# A nanobody interface on SecB

The target is the protein-export chaperone SecB from Candidatus Coproplasma, or possibly one domain of it.

Target sequence: MKINFRGVGAEELSFKMNRVRLEPNARLDIKPQFSRQVRKVKDNDKLNFIALSLKVESTEAEPKPFDIHVTLVGTFEVEDVAAGSDQEREFVIEGTKLLFPYLRAAVTNLTASAYVAPLNLPVISGPIFPEDRDVYAFSVSGEDKLN

Starting nanobody: DVQLVESGGGLVQAGGSLRVSCAASGRTSSIAEMGWFRQAPGKEREFVAAINLDGGRTYYADSVKGRFTISRDSAKNTVYLQMNSLKPEDTAVYYCAASKVELTYGSWTENSYQYWGQGTQVTVSS

Folding the sequences together gives this model.
Amino acid sequence: MKINFRGVGAEELSFKMNRVRLEPNARLDIKPQFSRQVRKVKDNDKLNFIALSLKVESTEAEPKPFDIHVTLVGTFEVEDVAAGSDQEREFVIEGTKLLFPYLRAAVTNLTASAYVAPLNLPVISGPIFPEDRDVYAFSVSGEDKLN
Amino acid sequence: DVQLVESGGGLVQAGGSLRVSCAASGRTSSIAEMGWFRQAPGKEREFVAAINLDGGRTYYADSVKGRFTISRDSAKNTVYLQMNSLKPEDTAVYYCAASKVELTYGSWTENSYQYWGQGTQVTVSS
């Protein structure tokens, strides 16, 4: 599949400090929630968008010192990615890989700009989305077999 | 500009059924997708169902699959949500939403929608 990555823009960059008091040296379990969506425009079958989002939200059950919402929208030229097709799944997986470094940078910069310890998204060797694992696992298994 | 008006909310007993409607007016030719969200007191607005207006493809939140059906009347730019086997947990304000773009693959969130109705209250008593 040939994917032409045209650019990235921010749809939302949001940071809000909360009034949660934590003990000194308290360990925060910040597990970001990721989401994504493919968007298509009328009258241009080649032009596809991936919205890739990160959310950290304080709740009554899991209080956190801040709320973070980041959504980046990547613009891609790609052919034959009909809704519900295997090609759409392949496009989403590859587009997510292309967008993730930008999301990492946006989150780090946003938290640093808020004068808190920067939230640095980890470098991971596997997919961010669990549903991608089957495709990734087959690819990695075929390439990494040395025995 | 697009205006969305919901109707058909009300009080219904658990196990019952209710149908809500959303009529779109204005520049409706710019709409590619319509859907429903709901918000219970003290909770965030959550996705319920969506329908693509061109191909009729539908999407549902897991909590309503098999109980709710979204449909449309393209001649009137109206979308319906048929809610069956209602539970007290379905009590919420139901909002109609519309998007200028077709939404496929992934998660349906409120940020994907540019137009919103004022909502209609659905109350399910036990």
């Amino acid at each position: 599949m040939k994917i032409n990555f045209r650019g990235v823009g921010a749809e939302e960059l949001s940071f809000k400090m909360n009034r949660v008091r934590l003990e000194p040296n308290a360990r925060l379990d910040i597990k970001p929630q990721f989401s994504r969506q493919v968007r298509k425009v009328k009258d241009n079958d080649k032009l596809n968008f991936i919205a890739l989002s990160l959310k950290v939200e304080s709740t009554e059950a899991e209080p956190k010192p801040f709320d973070i919402h980041v959504t980046l929208v990547g613009t891609f030229e790609v052919e034959d990615v009909a809704a519900g097709s295997d090609q759409e799944r392949e496009f989403v997986i590859e587009g997510t890989k292309l967008l993730f470094p930008y999301l990492r940078a946006a989150v780090t910069n946003l938290t640093a700009s808020a004068y808190v310890a920067p939230l640095n998204l980890p470098v991971i060797s596997g997919p961010i989305f669990p549903e991608d694992r089957d495709v990734y696992a087959f690819s990695v298994s075929g390439e990494d077999k040395l025995n | 500009d697009v205006q969305l008006v919901e109707s058909g909310g009300g009080l219904v007993q658990a196990g019952g059924s209710l149908r809500v409607s959303c009529a779109a007016s204005g520049r409706t030719s710019s709409i590619a997708e319509m859907g429903w969200f709901r918000q219970a007191p003290g909770k965030e607005r959550e996705f319920v169902a969506a329908i693509n207006l061109d191909g009729g493809r539908t999407y549902y939140a897991d909590s309503v699959k098999g109980r709710f059906t979204i449909s449309r009347d393209s001649a009137k730019n109206t979308v319906y949500l048929q809610m069956n086997s209602l539970k007290p947990e379905d009590t919420a304000v139901y909002y109609c939403a519309a998007s200028k773009v077709e939404l496929t693959y992934g998660s349906w969130t409120e940020n994907s929608y540019q137009y919103w109705g004022q909502g209609t209250q659905v109350t399910v008593s036990s």

Numbering is sequential along each chain, not by an antibody scheme. The site comprises SecB's Ser35–Val41 strand, the following loop at Lys42 and Asp43, strand residues Glu11 and Glu12, loop residues Ala83 and Gly84, and a helix bearing Glu88, Arg89 and Val92.

All structures and outcomes here are model predictions, untested by experiment. Every swap is in the binder, and each candidate is compared with its parent, the best design so far.

## CDR3 along the strand

The first candidate is V101Q/Y105N/S107L. Binder Val101 rests on target Arg39. Tyr105 pairs its backbone with target Val38 and lies against Val38, Glu88, Arg89 and Val92, while Ser107 hydrogen-bonds through its backbone to Arg36 and Gln37. Modeling suggests a large loss of affinity. No reliable pose emerges, possibly because asparagine cannot cover the surface the tyrosine ring does.

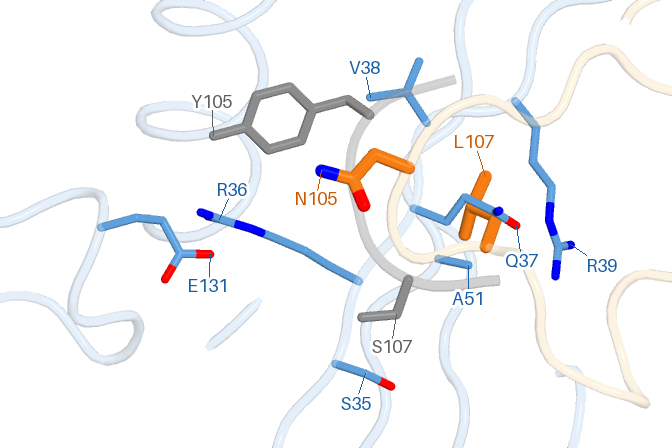
Y105N/S107L overlaid on the parent's pose near target Ser35–Arg39, with old side chains gray, new ones orange and target residues blue. Only one of the repeated predictions is pictured each time, with dashes for its possible hydrogen bonds; the discussion ignores those that don't recur across predictions.

Y105D/S107V/N111Q changes Tyr105 and Ser107 again, along with Asn111, which hydrogen-bonds to target Glu12. This binder is a far weaker predicted hit than the parent, and its placement is uncertain. Aspartate would remove the ring and bring negative charge near target Glu88, though any of the swaps could contribute.

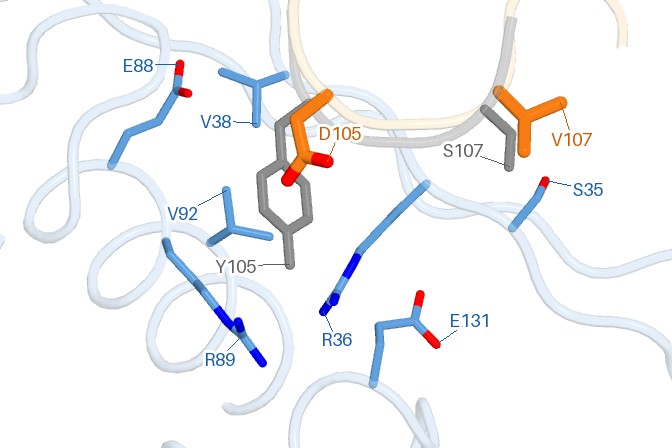
Y105D/S107V with target Arg36, Val38, Glu88, Arg89 and Val92.

In G106D/N111D/S112M, binder Gly106 starts out grazing target Arg36 and Gln37, Asn111 bonds to Glu12, and Ser112 bonds to Gln37. The swaps may render the binder much less potent in the model, which finds no dependable pose. Aspartate could crowd the strand at 106 or repel Glu12 at 111, and methionine lacks serine's hydroxyl.

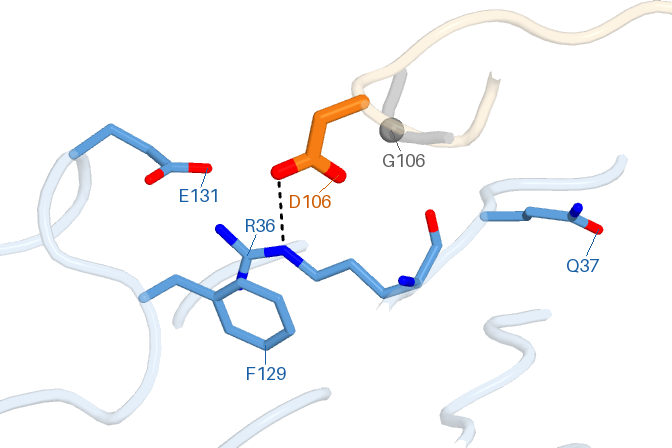
G106D with target Arg36, Gln37, Phe129 and Glu131.

L103N/S107T replaces Leu103, which lies across target Gln37 and Arg39, and Ser107, with its backbone bonds to Arg36 and Gln37. Modeling suggests a gain in affinity, and this becomes the parent. Asn103 touches Gln37 but no longer Arg39, and Thr107 keeps the backbone bonds. An amide may suit this polar surface better than leucine, and threonine favors extended backbones, but the effects cannot be separated.

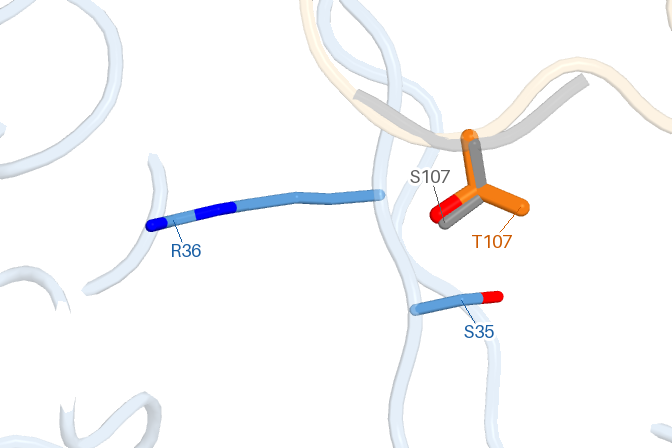
S107T with target Ser35 and Arg36.

V101T/T107P/N111Y alters Val101 on target Arg39, Thr107 at Arg36 and Gln37, and Asn111 at Glu12. The result is a stronger predicted hit, and all three swaps carry forward. Thr101 contacts target Arg39, Lys40 and Val41, Pro107 meets Ser35, and Tyr111 lies against Glu11.

Proline has no backbone NH to donate, and the bond to Arg36 now comes from binder Gly106. Binder Lys100 gains a backbone bond to target Lys42, while Tyr105 loses its own to Val38. Adjusted strand pairing and a stiffer loop may together explain the gain.

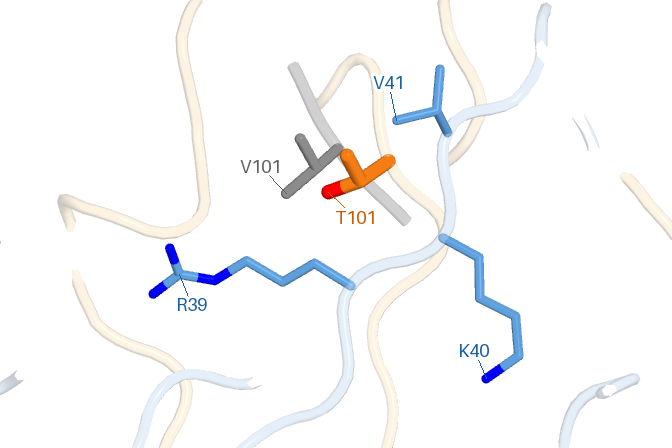
V101T with target Arg39, Lys40 and Val41.

## CDR1, CDR2 and the target loops

S30F/N52Y changes Ser30 in CDR1, which only brushes target Lys42 and Asp43, and Asn52 in CDR2, which has no lasting target contact. The pair may render the binder more potent, by prediction, and this is the new parent. Phe30 remains peripheral, whereas Tyr52 reaches target Ala83. A ring covering that small methyl group is a plausible benefit, though neither swap is tried alone.

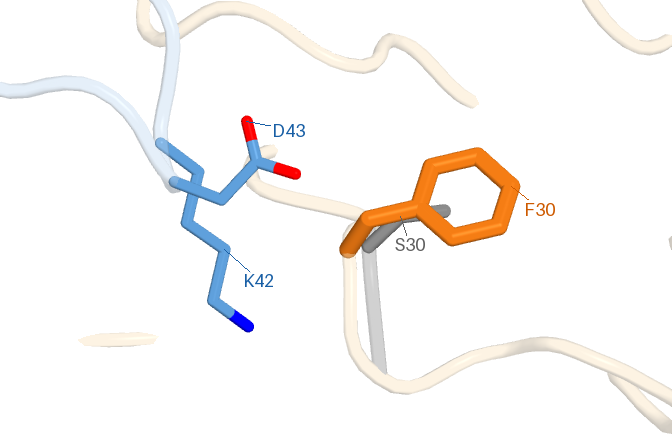
S30F with target Lys42 and Asp43.

F30W/G106N/Y111F replaces the peripheral Phe30, Gly106 with its backbone bond to target Arg36, and Tyr111 on Glu11. Modeling suggests sharply lower affinity, with no trustworthy pose. Asparagine may not fit where glycine approaches the strand, although the larger ring at 30 or the missing hydroxyl at 111 could also matter.

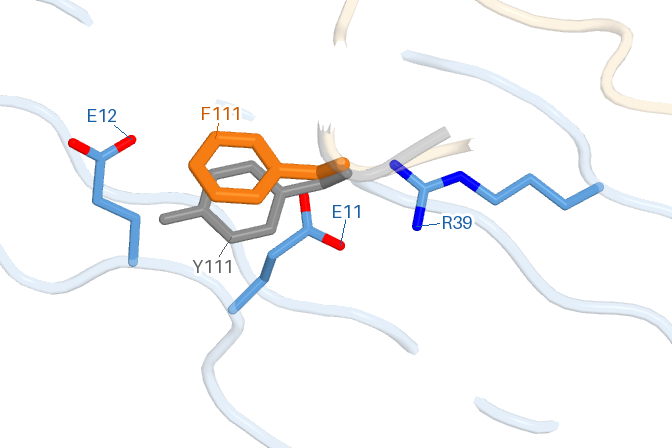
Y111F overlaid on the parent's pose, with target Glu11, Glu12 and Arg39.

Y52R/G106A exchanges the ring on target Ala83 and the glycine paired with Arg36. This binder is a much weaker predicted hit and cannot be placed with confidence. Even a methyl group may be too much at 106, but arginine also trades a flat contact surface for a flexible, charged chain.

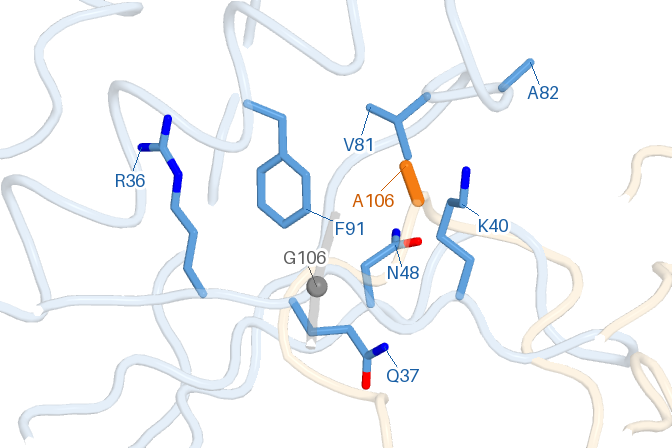
G106A overlaid on the parent's pose, with target residues including Arg36 and Gln37.

A32E/Y52W enlarges Ala32, which sits against target Lys42, and Tyr52 on Ala83. The swaps may leave the binder far less potent in the model. Glu32 touches Lys42 without forming a salt bridge, and Trp52 finds no stable partner. Binder Ile31 and Lys100 lose their backbone bonds to Lys42, and Arg57 leaves Ala83, suggesting that the added bulk displaces these loops.

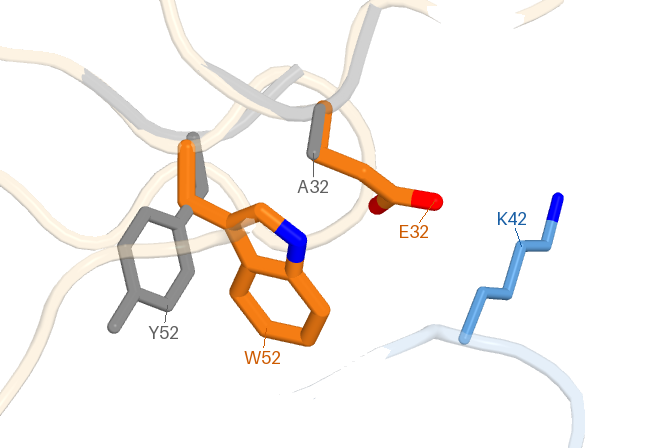
A32E/Y52W near target Lys42, with the parent overlaid on the new pose.

A32W/Y111R/S112T changes Ala32 at target Lys42, Tyr111 at Glu11 and Ser112 at Gln37. Modeling suggests a steep fall in affinity, despite some new contacts. Trp32 touches Lys42, Arg111 bonds to Glu11's backbone, Thr112 keeps the Gln37 bond, and binder Asp54 gains a salt bridge to Lys42. However, Ile31 and Lys100 again lose their bonds to Lys42, and Tyr52 leaves Ala83. The gains apparently cannot offset this rearrangement.

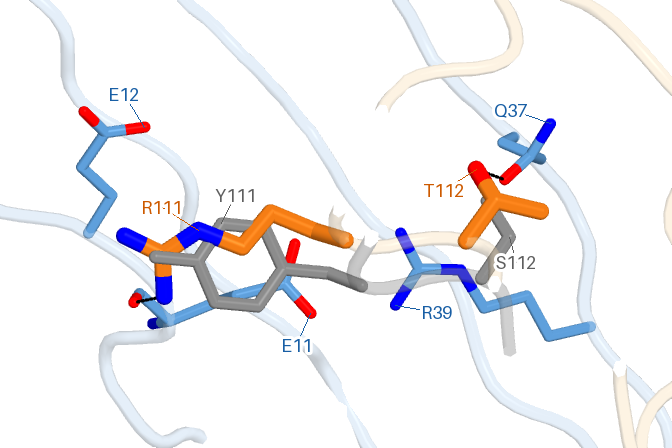
Y111R/S112T with target Glu11, Glu12, Gln37 and Arg39.

## The strand, the helix and their flanks

K100D/Y105F/W108F replaces Lys100, backbone-paired with target Lys42, and Trp108, which skims Gln37. It also changes Tyr105, now backbone-bonded to Gln37 and nestled against Val38, Glu88 and Val92. The predicted hit is far weaker than the parent, and its pose is unresolved. Charge reversal or altered aromatic packing might unsettle CDR3, but no contacts are available to tell.

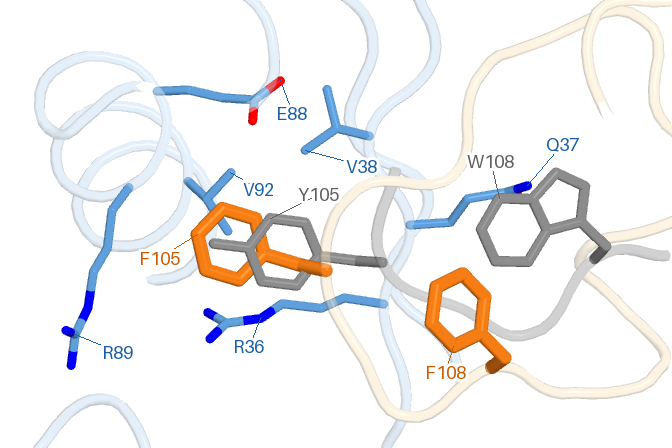
Y105F/W108F with target Arg36–Val38, Glu88, Arg89 and Val92.

A32F/G106P alters the alanine against target Lys42 and the glycine bonded to Arg36. It may render the binder much less potent, according to a model that yields no convincing pose. Proline removes the backbone NH and restricts the loop's shape, while phenylalanine could crowd Lys42.

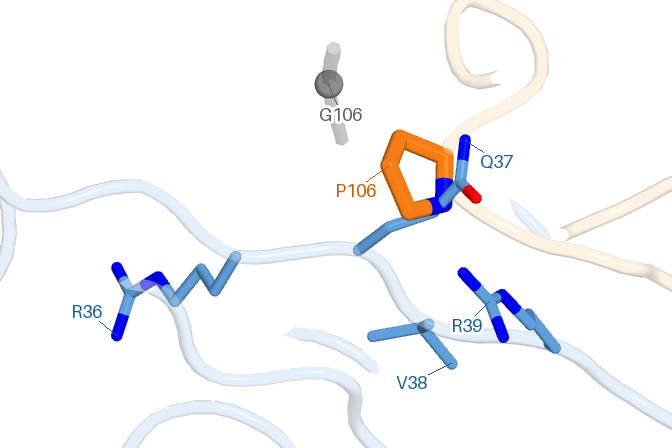
G106P overlaid on the parent's pose, with target Arg36–Arg39.

Y52L/Y105H replaces the tyrosines on target Ala83 and at the Val38, Glu88 and Val92 patch. Modeling suggests a major loss of affinity and gives no firm placement. Leucine is shorter than tyrosine, and histidine's ring is smaller and more polar, so each may cover its surface poorly.

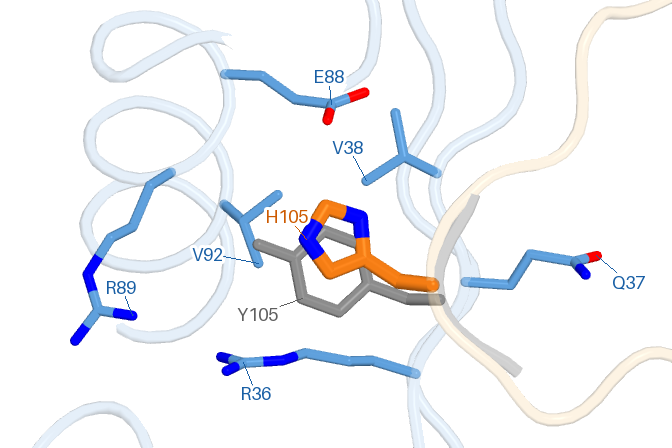
Y105H with target Arg36–Val38, Glu88, Arg89 and Val92.

E102K/N103T changes Glu102, backbone-paired with target Lys40, and Asn103 on Gln37. This is a much weaker predicted hit. Lys102 keeps the pairing but lies against the like-charged Lys40, and Thr103 makes only glancing contact with Gln37 and Val38. Binder Tyr105 regains its Val38 bond, yet Ile31 loses its Lys42 bond, and Tyr52 and Arg57 leave Ala83. Repulsion or a shifted pose could be responsible.

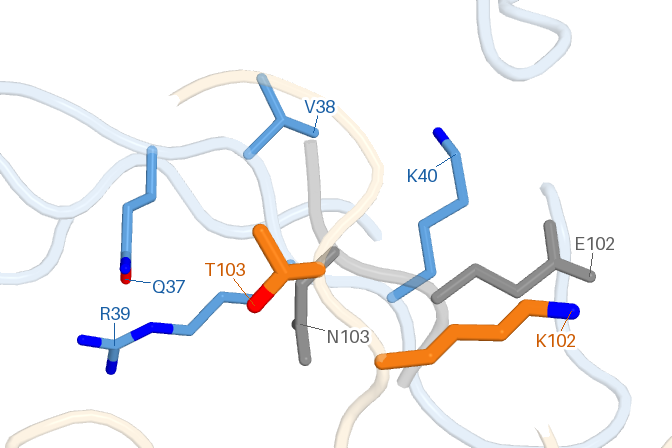
E102K/N103T with target Gln37–Lys40.

I31M/Y105F replaces Ile31, backbone-bonded to target Lys42, and Tyr105 between strand and helix. The swaps may make the binder far less potent, as computed. Met31 scarcely reaches Lys42. Phe105 pairs with Val38 and touches Val92, but no longer Glu88, suggesting that tyrosine's hydroxyl helps seat the ring. The Ala83 contacts of binder Tyr52 and Arg57 disappear, as does Lys100's bond to Lys42.

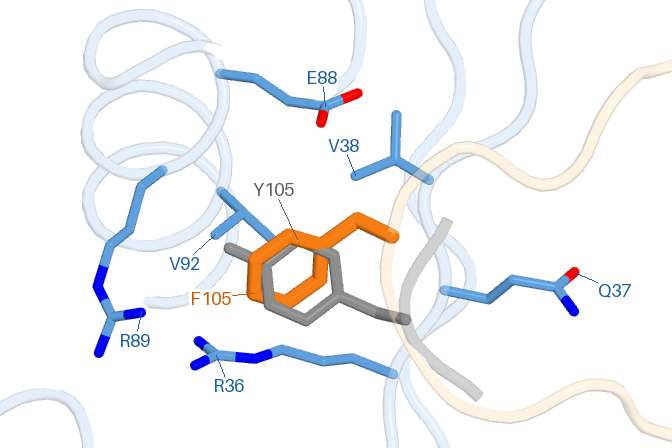
Y105F with target Arg36–Val38, Glu88, Arg89 and Val92.

R57K/N103T changes Arg57, which leans on target Ala83, and Asn103 on Gln37. Modeling suggests greatly reduced affinity. Thr103 still touches Gln37, but Lys57 has no persistent contact, Tyr52 leaves Ala83, and Lys100 loses its Lys42 bond. Arginine's flat guanidinium may support the Ala83 contact, although N103T, shared with another weak candidate, is equally suspect.

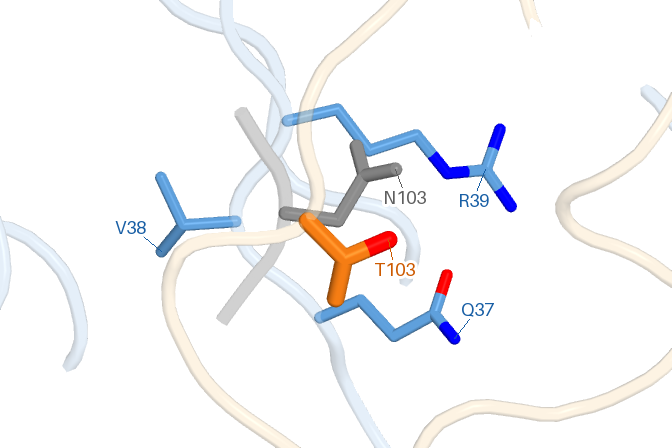
N103T with target Gln37, Val38 and Arg39.

## What the site asks of a binder

The best design is S30F/N52Y/V101T/L103N/S107P/N111Y relative to the start, with far stronger predicted binding and a confidently modeled interface.

Final nanobody: DVQLVESGGGLVQAGGSLRVSCAASGRTSFIAEMGWFRQAPGKEREFVAAIYLDGGRTYYADSVKGRFTISRDSAKNTVYLQMNSLKPEDTAVYYCAASKTENTYGPWTEYSYQYWGQGTQVTVSS

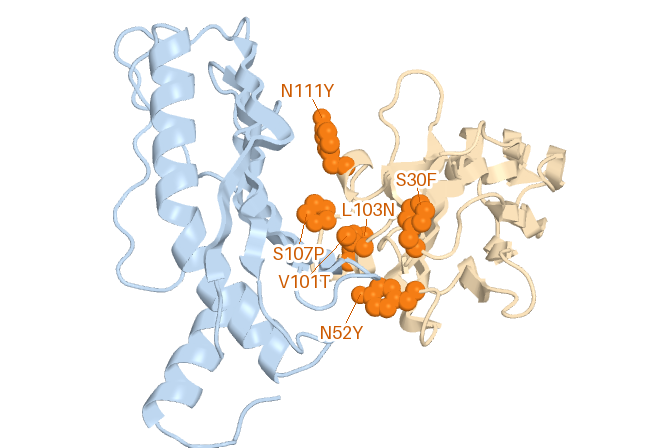
The final complex, with the target pale blue, the binder pale orange and side chains that differ from the start as orange spheres.

The predictions favor a CDR3 that runs along SecB's strand, with binder Lys100, Glu102, Thr104 and Gly106 backbone-paired to target Lys42, Lys40, Val38 and Arg36. They favor compact polar side chains beside it: Thr101 along Arg39–Val41, Asn103 and Ser112 at Gln37, and Thr104 bonding to Glu88. Proline is accommodated at 107.

Binder Tyr105 covers the patch between strand and helix, Tyr111 covers target Glu11, and Tyr52 and Arg57 meet Ala83. At target Lys42, the models prefer a small binder Ala32, with backbone bonds from Ser29 and Ile31.

Every swap comes with others, so individual preferences remain inferences. With that limit, the predictions argue against any side chain at binder position 106, bulk at 32, replacing Tyr52 or Tyr105, lysine at 102 and threonine at 103. They also disfavor new contacts that come at the expense of the hold on target Lys42 and Ala83.